# Nanobody designs against a U2A'/phosphoprotein 32 family A domain

The target was a U2A'/phosphoprotein 32 family A C-terminal domain-containing protein from Cucujiformia.

Target sequence: MFFFCFSINKINSLADFQYCKRLEELYIRQNDIRDLNEVVYLQNLSNLKNLWLGENPCSNTEGYRRAVLKALPQLQKLDNIAVTQEELRDAQRNGR

Starting nanobody, numbered sequentially: EVQLVESGGGLVQAGGSLRLSCVASGISSSLENMAWYRQPPGNERDWVATIVRKLTGYADSVKGRFTVSRDNAKNTLYLQMNSLEPEDTATYYCWDHENNIWGQGTLVTVSS

Here is the predicted structure of the unmutated complex.
Amino acid sequence: MFFFCFSINKINSLADFQYCKRLEELYIRQNDIRDLNEVVYLQNLSNLKNLWLGENPCSNTEGYRRAVLKALPQLQKLDNIAVTQEELRDAQRNGR
Amino acid sequence: EVQLVESGGGLVQAGGSLRLSCVASGISSSLENMAWYRQPPGNERDWVATIVRKLTGYADSVKGRFTVSRDNAKNTLYLQMNSLEPEDTATYYCWDHENNIWGQGTLVTVSS
Repeated sequence: MFFFCFSINKINSLADFQYCKRLEELYIRQNDIRDLNEVVYLQNLSNLKNLWLGENPCSNTEGYRRAVLKALPQLQKLDNIAVTQEELRDAQRNGR
Repeated sequence: EVQLVESGGGLVQAGGSLRLSCVASGISSSLENMAWYRQPPGNERDWVATIVRKLTGYADSVKGRFTVSRDNAKNTLYLQMNSLEPEDTATYYCWDHENNIWGQGTLVTVSS
């Protein structure tokens, strides 16, 4: 319903999305997001439930899924894979 | 109160072009986070294009043929549609993300 699809583009930053407070789904697969810390821009999007960020350079980072879920615990799906409560609890444990 | 009014639709032959306009009223600020959707006859509403601040994105079926743009001085969002195909026949709607407002739509018919 409230979604943006930018897949297969050359976007290199998530900063412009931080103001989209109603956003529920963001499809940004196959772009040029290099720094995984970019996901912090999405942190206050409390309605964001579904993110597809795969096939970006940042998605090759070791611990990628855990890091995204630590920053964005509101997600119900990441890269078309449902988020489990076990994953969320594990991601919120600092230093693990 | 925000209202969006689309215009520019009509009958065009395949291969032709149209430019749709979406004029916003009741707001003085820019159209920062906007989208175009279309509803083919008898089908569900499909995403076409999005503009978020300076970023643009397109559905695969229109990429390279359609261009979304914004003229903040006129409070108007545009959709330039080139190389139109019969499959592009639909009612086109603009959508304002921040206000959650849809326009009434403008009909585009592409004849073969």

All structures and outcomes came from computational predictions of the interface, and none was measured.

## CDR2 and CDR3 contacts

The first design combined Val52Phe and Lys54Glu, and the modelled interface deteriorated, leaving no reliable binding pose. In the parent sequence, Val52 nestled against the target's Phe4, Phe6, Asp16 and Phe17, while Lys54 grazed Asp16. A ring may have crowded the valine's site, and glutamate may have repelled the aspartate.

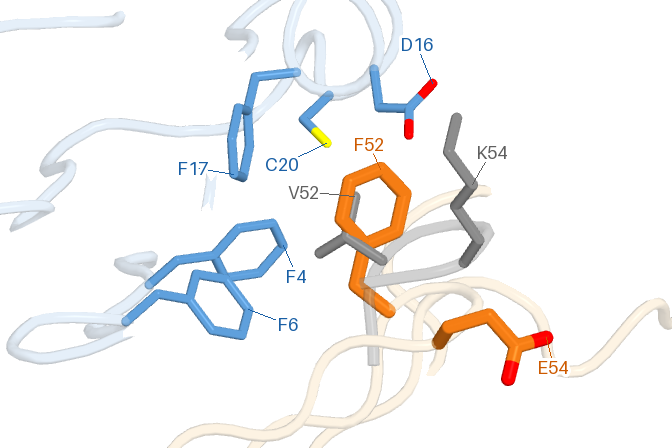
Val52Phe and Lys54Glu near target Phe4, Phe6, Asp16 and Phe17, with old side chains gray, new ones orange and target residues blue. Throughout, dashed lines are the polar contacts of just the one model drawn; only those that persist from model to model count as bonds in the text.

Gly57Asn with Glu98Asp had a positive predicted effect. Both positions had made only marginal contact. Now Asn57 lay against target Phe6 and hydrogen-bonded to Asn9 and the Cys5 backbone, while the backbone of Asp98 bonded to target Arg22. These gains apparently outweighed the loss of binder Lys63's bonds to the target backbone at Ser7 and Ile8. Both mutations entered the parent sequence.

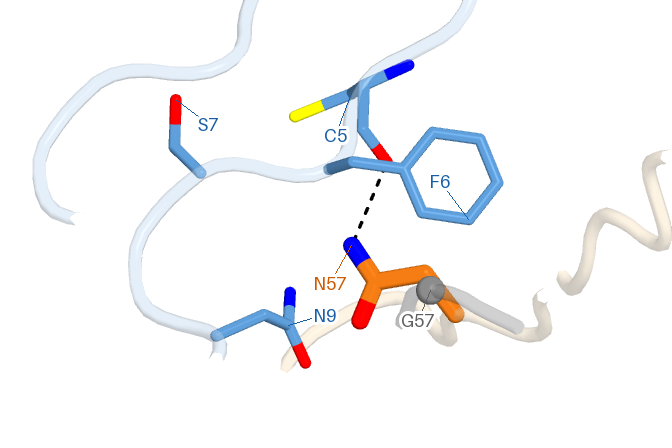
Gly57Asn beside target Cys5, Phe6 and Asn9.

Asn57Glu and His97Lys were predicted to diminish binding sharply, and no dependable pose emerged. His97 had rested on target Phe4, Cys20, Arg22 and Leu23 and bonded to the Arg22 backbone. Lysine replaced its flat ring with a flexible, positive chain, plausibly unwelcome beside arginine, while glutamate could not donate hydrogen bonds as Asn57 could.

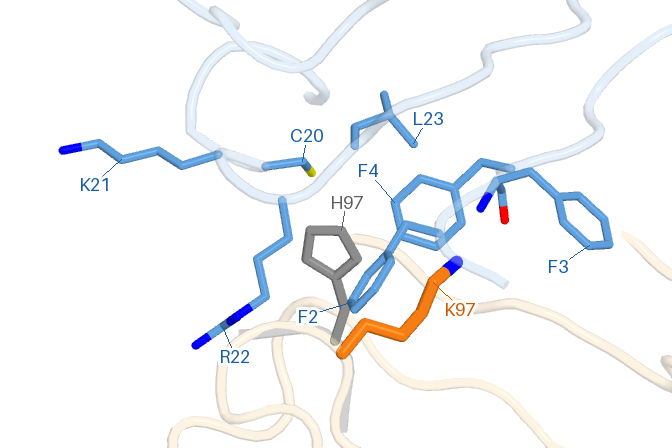
His97Lys overlaid on the parent's pose, near target Phe4, Cys20, Arg22 and Leu23.

With Arg53Ser and His97Tyr, the predicted effect was negative. Ser53 traded arginine's salt bridge to target Asp16 for a hydrogen bond, although binder Lys54 picked up a bridge there. Tyr97 reached target Phe2 and bonded to the backbone of Cys20, Arg22 and Leu23, but Asp98 lost its bond. Those mixed changes did not reveal which mutation was responsible.

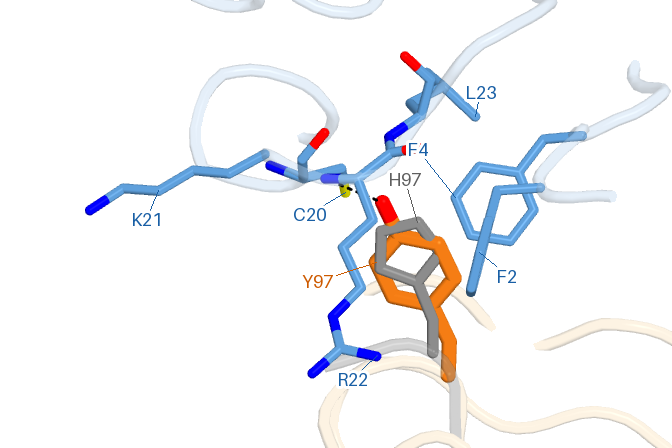
His97Tyr among target Phe2, Phe4, Cys20, Arg22 and Leu23.

The modelled interface deteriorated badly under Val52Ile and Leu55Arg, with no trustworthy pose. Leu55 had covered the target's Phe6, Ile11, Asp16 and Phe17, next to Val52. Arginine might seem a partner for Asp16, but most of this patch was hydrophobic and probably suited leucine better.

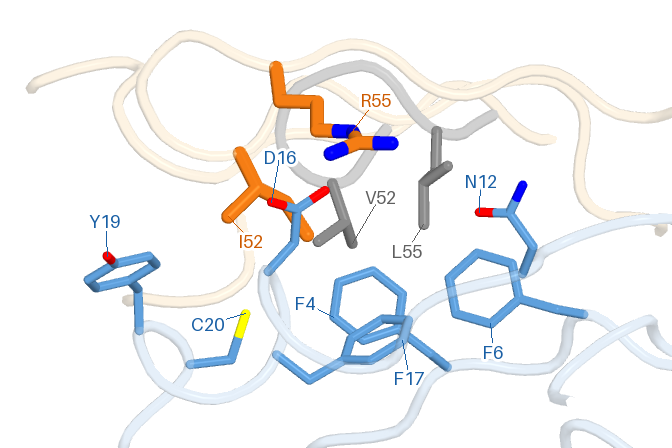
Val52Ile and Leu55Arg near target Phe4, Phe6, Asp16 and Phe17.

Asn57Asp with Asp98Glu had a strongly negative predicted effect, and the pose became uncertain. Glu98 had been tolerated in the starting nanobody, so suspicion fell mainly on Asp57. Aspartate matches asparagine's shape but adds charge and lacks its donor group, which could have disrupted bonding to target Cys5 and Asn9.

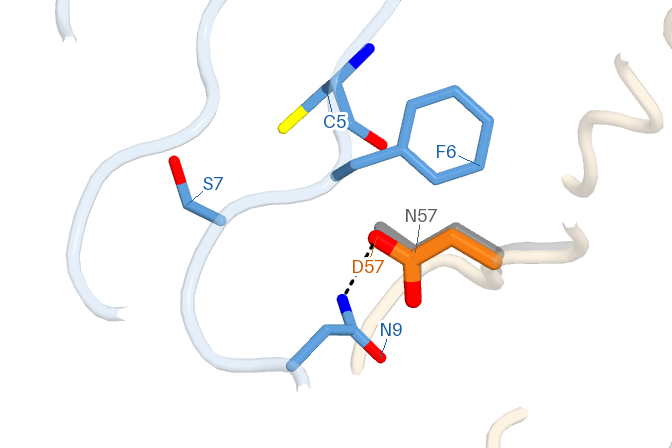
Asn57Asp beside target Cys5, Phe6 and Asn9.

## Around the target's Phe4, Phe6 and Arg22

Asn33Gln and Thr50Ser were predicted to boost binding. The longer Gln33, in CDR1, settled against target Phe4 and Cys20, which asparagine had only brushed. Ser50 kept threonine's contacts with Phe4 and Phe6. Elsewhere, binder Arg53 met target Tyr19, Lys54 formed a salt bridge with Asp16, and Trp95 met Phe4, suggesting a closer fit overall. The pair was carried forward.

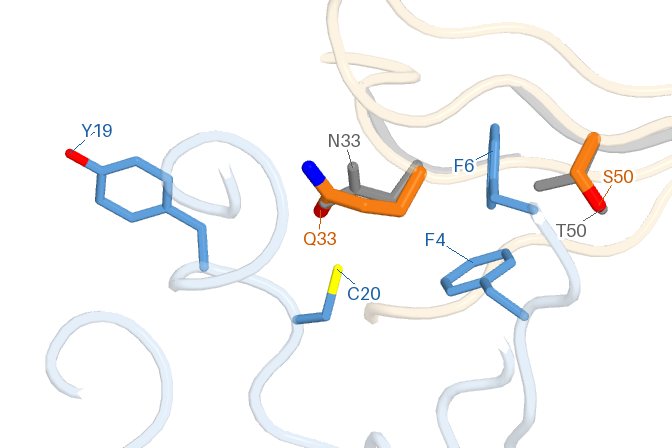
Asn33Gln and Thr50Ser near target Phe4, Phe6 and Cys20.

Ser50Gly with Thr56Ser made the modelled interface deteriorate markedly. Gly50 lost target Phe4 and scarcely reached Phe6, while position 56 stayed peripheral. Binder residue 97 also lost target Phe2 and Leu23, and new framework contacts from Tyr37 and Trp47 did not compensate. Removing the side chain at 50 probably left a gap.

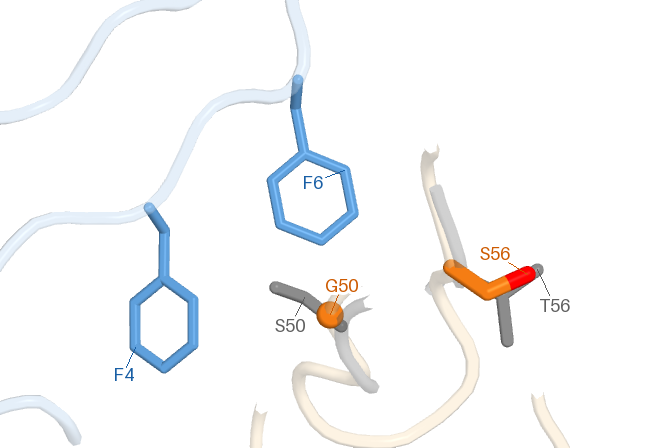
Ser50Gly and Thr56Ser near target Phe4 and Phe6.

For Val52Ile and Asn99Val, the predicted effect was heavily negative, with no credible pose. Asn99 had only skimmed target Arg22, whereas Val52 sat among Phe4, Phe6, Asp16 and Phe17. Ile52 had now fared poorly with different partners, suggesting that even one extra carbon was hard to accommodate.

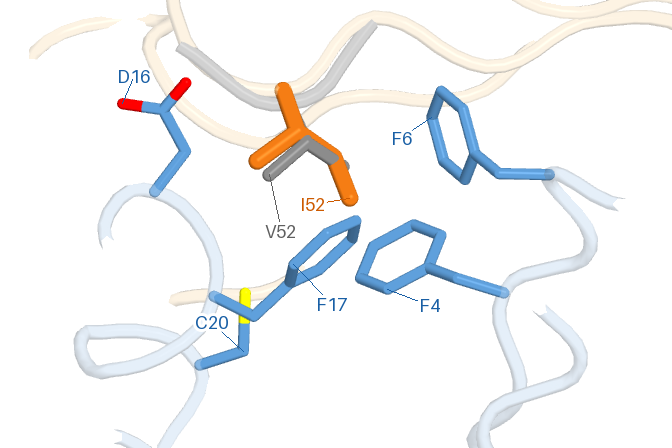
Val52Ile among target Phe4, Phe6, Asp16 and Phe17.

Met34Leu and Asp98Gln were predicted to diminish binding. Leu34 lost methionine's faint contact with target Phe4, while Gln98 kept the backbone bond to Arg22. Binder Gln33 and His97 gained hydrogen bonds, but Gln33 left target Phe4 and Arg53 left Tyr19. The lost packing may have mattered more than the added bonds.

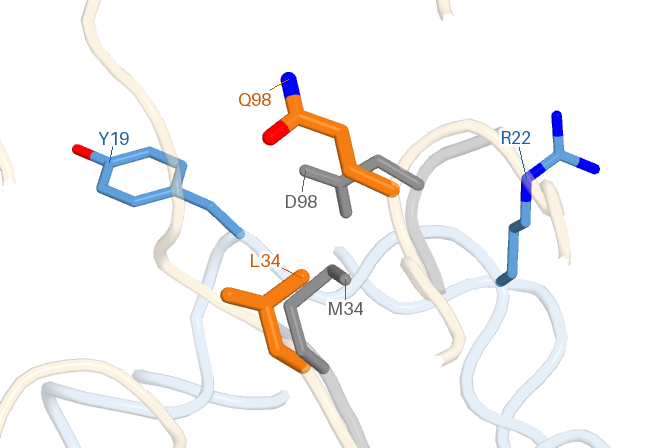
Met34Leu and Asp98Gln, shown with target Tyr19 and Arg22.

Val52Pro with Leu55Tyr had a severely negative predicted effect, and the nanobody could not be placed reliably. Both original side chains had shared target Phe6, Asp16 and Phe17. Proline may have distorted CDR2, and tyrosine may have been too bulky for leucine's place.

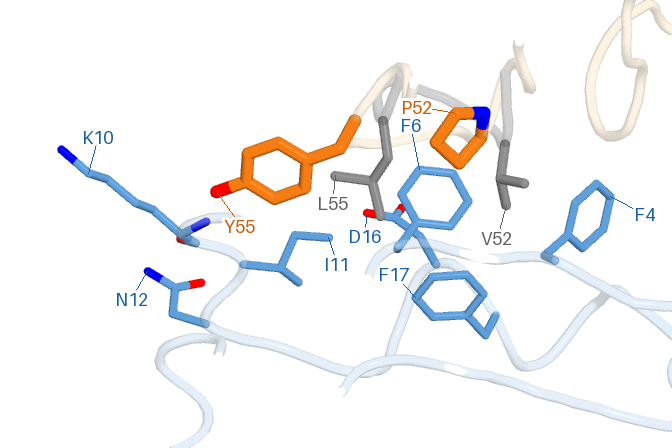
Val52Pro and Leu55Tyr overlaid on the parent's pose, near target Phe6, Ile11, Asp16 and Phe17.

## The target's N-terminal strand and neighbouring residues

After Trp95Phe and Asn100Phe, the modelled interface deteriorated greatly and had no convincing pose. Trp95 had lain against target Phe2 and Phe4, and Asn100 against Phe2 and Arg22. Phenylalanine shrank one side chain and enlarged the other, so shape may have counted for more than matching aromatic chemistry.

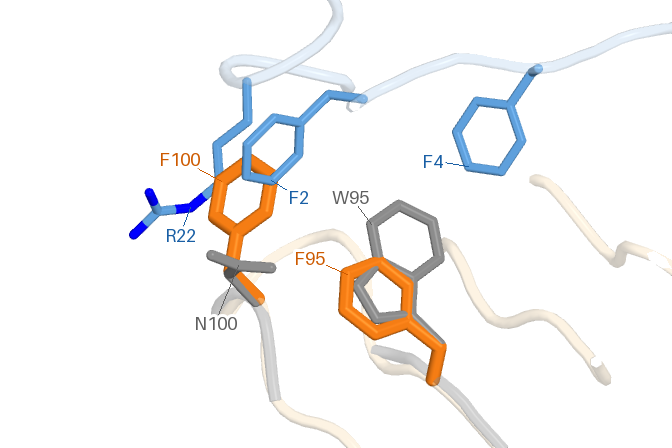
Trp95Phe and Asn100Phe overlaid on the parent's pose, near target Phe2, Phe4 and Arg22.

Lys54Leu and Asn57Tyr were predicted to diminish binding substantially, leaving the pose unresolved. Leucine could not preserve Lys54's salt bridge to target Asp16, and tyrosine was probably too long to reproduce Asn57's bonds to Cys5 and Asn9.

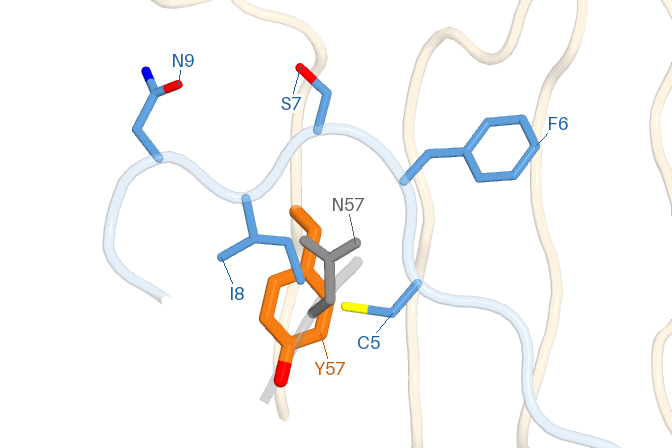
Asn57Tyr beside target Cys5, Phe6 and Asn9.

The predicted effect of Ser50Gly with His97Asp was very negative, again without a reliable pose. Gly50 had already appeared in a much poorer design. Asp97 offered a charge complementary to target Arg22, but lacked the ring that had spanned Phe2, Phe4, Cys20 and Leu23.

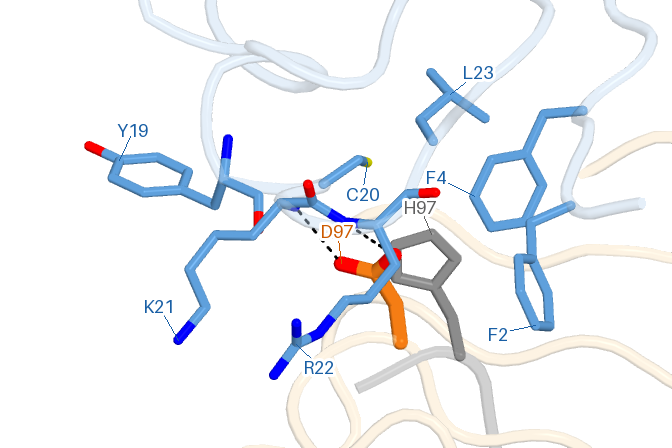
His97Asp near target Phe2, Phe4, Cys20, Arg22 and Leu23.

With Leu55Glu and Thr56Asn, the modelled interface deteriorated steeply and no pose was well supported. Thr56 had hardly met target Phe6, making position 55 the likelier cause. Glutamate there would bring charge to the target's Phe6, Ile11 and Phe17, beside the already negative Asp16.

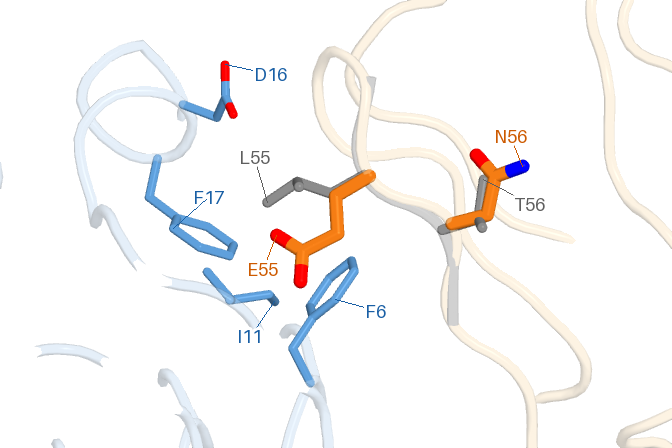
Leu55Glu and Thr56Asn overlaid on the parent's pose, near target Phe6, Ile11, Asp16 and Phe17.

Asn57Ser and His97Phe were predicted to boost binding greatly. The smaller Ser57 retained the contact with target Phe6 and the bonds to Cys5 and Asn9. Phe97 gave up histidine's bond to the Arg22 backbone but still covered Phe2, Phe4, Cys20, Arg22 and Leu23, and a nonpolar ring plausibly suited that largely hydrophobic patch. Binder Trp47 gained target Cys5, while Trp95 lost Phe4 and Asn100 lost Arg22. Both mutations were kept, though their contributions could not be separated.

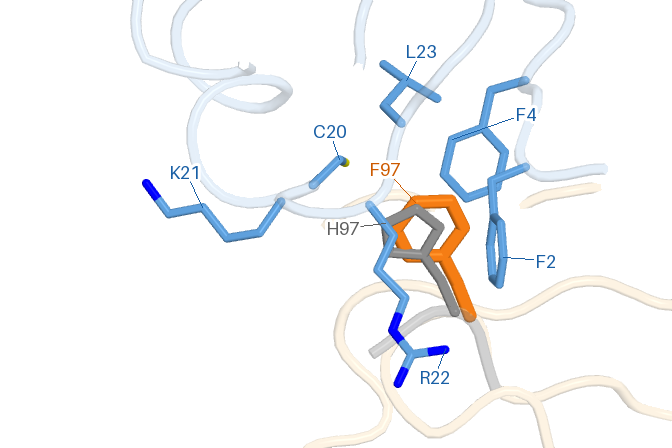
His97Phe among target Phe2, Phe4, Cys20, Arg22 and Leu23.

## The whole interface

That last design was the best overall, with a confidently modelled interface much improved over the start. It carried Asn33Gln, Thr50Ser, Gly57Ser, His97Phe and Glu98Asp.

Final sequence: EVQLVESGGGLVQAGGSLRLSCVASGISSSLEQMAWYRQPPGNERDWVASIVRKLTSYADSVKGRFTVSRDNAKNTLYLQMNSLEPEDTATYYCWDFDNNIWGQGTLVTVSS

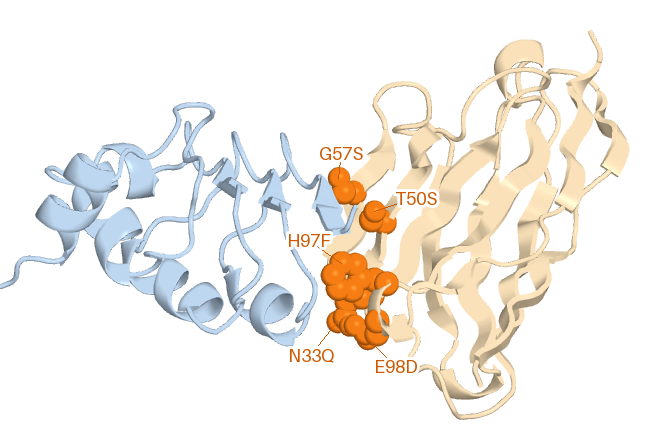
The final complex, with the target pale blue, the binder pale orange and side chains differing from the start as orange spheres.

The predictions favored a close fit from CDR2 and CDR3 around the target's phenylalanines, although mutations were always paired, so individual preferences remained inferences. Compact, hydrophobic Val52 and Leu55 suited the patch around target Phe6 and Phe17, with positive Arg53 and Lys54 alongside Asp16. Position 57 favored a small, neutral hydrogen-bonding side chain facing target Cys5 and Asn9. Phe97 suited the surface from target Phe2 and Phe4 to Leu23, supported by Gln33 and Ser50 on Phe4, Trp95 and Asn100 on Phe2, and Asp98's backbone on Arg22.

The predictions argued against larger residues or proline at binder position 52, charge or a bulky ring at 55 and 57, charge at 97, glycine at 50, and removing the positive charges facing target Asp16.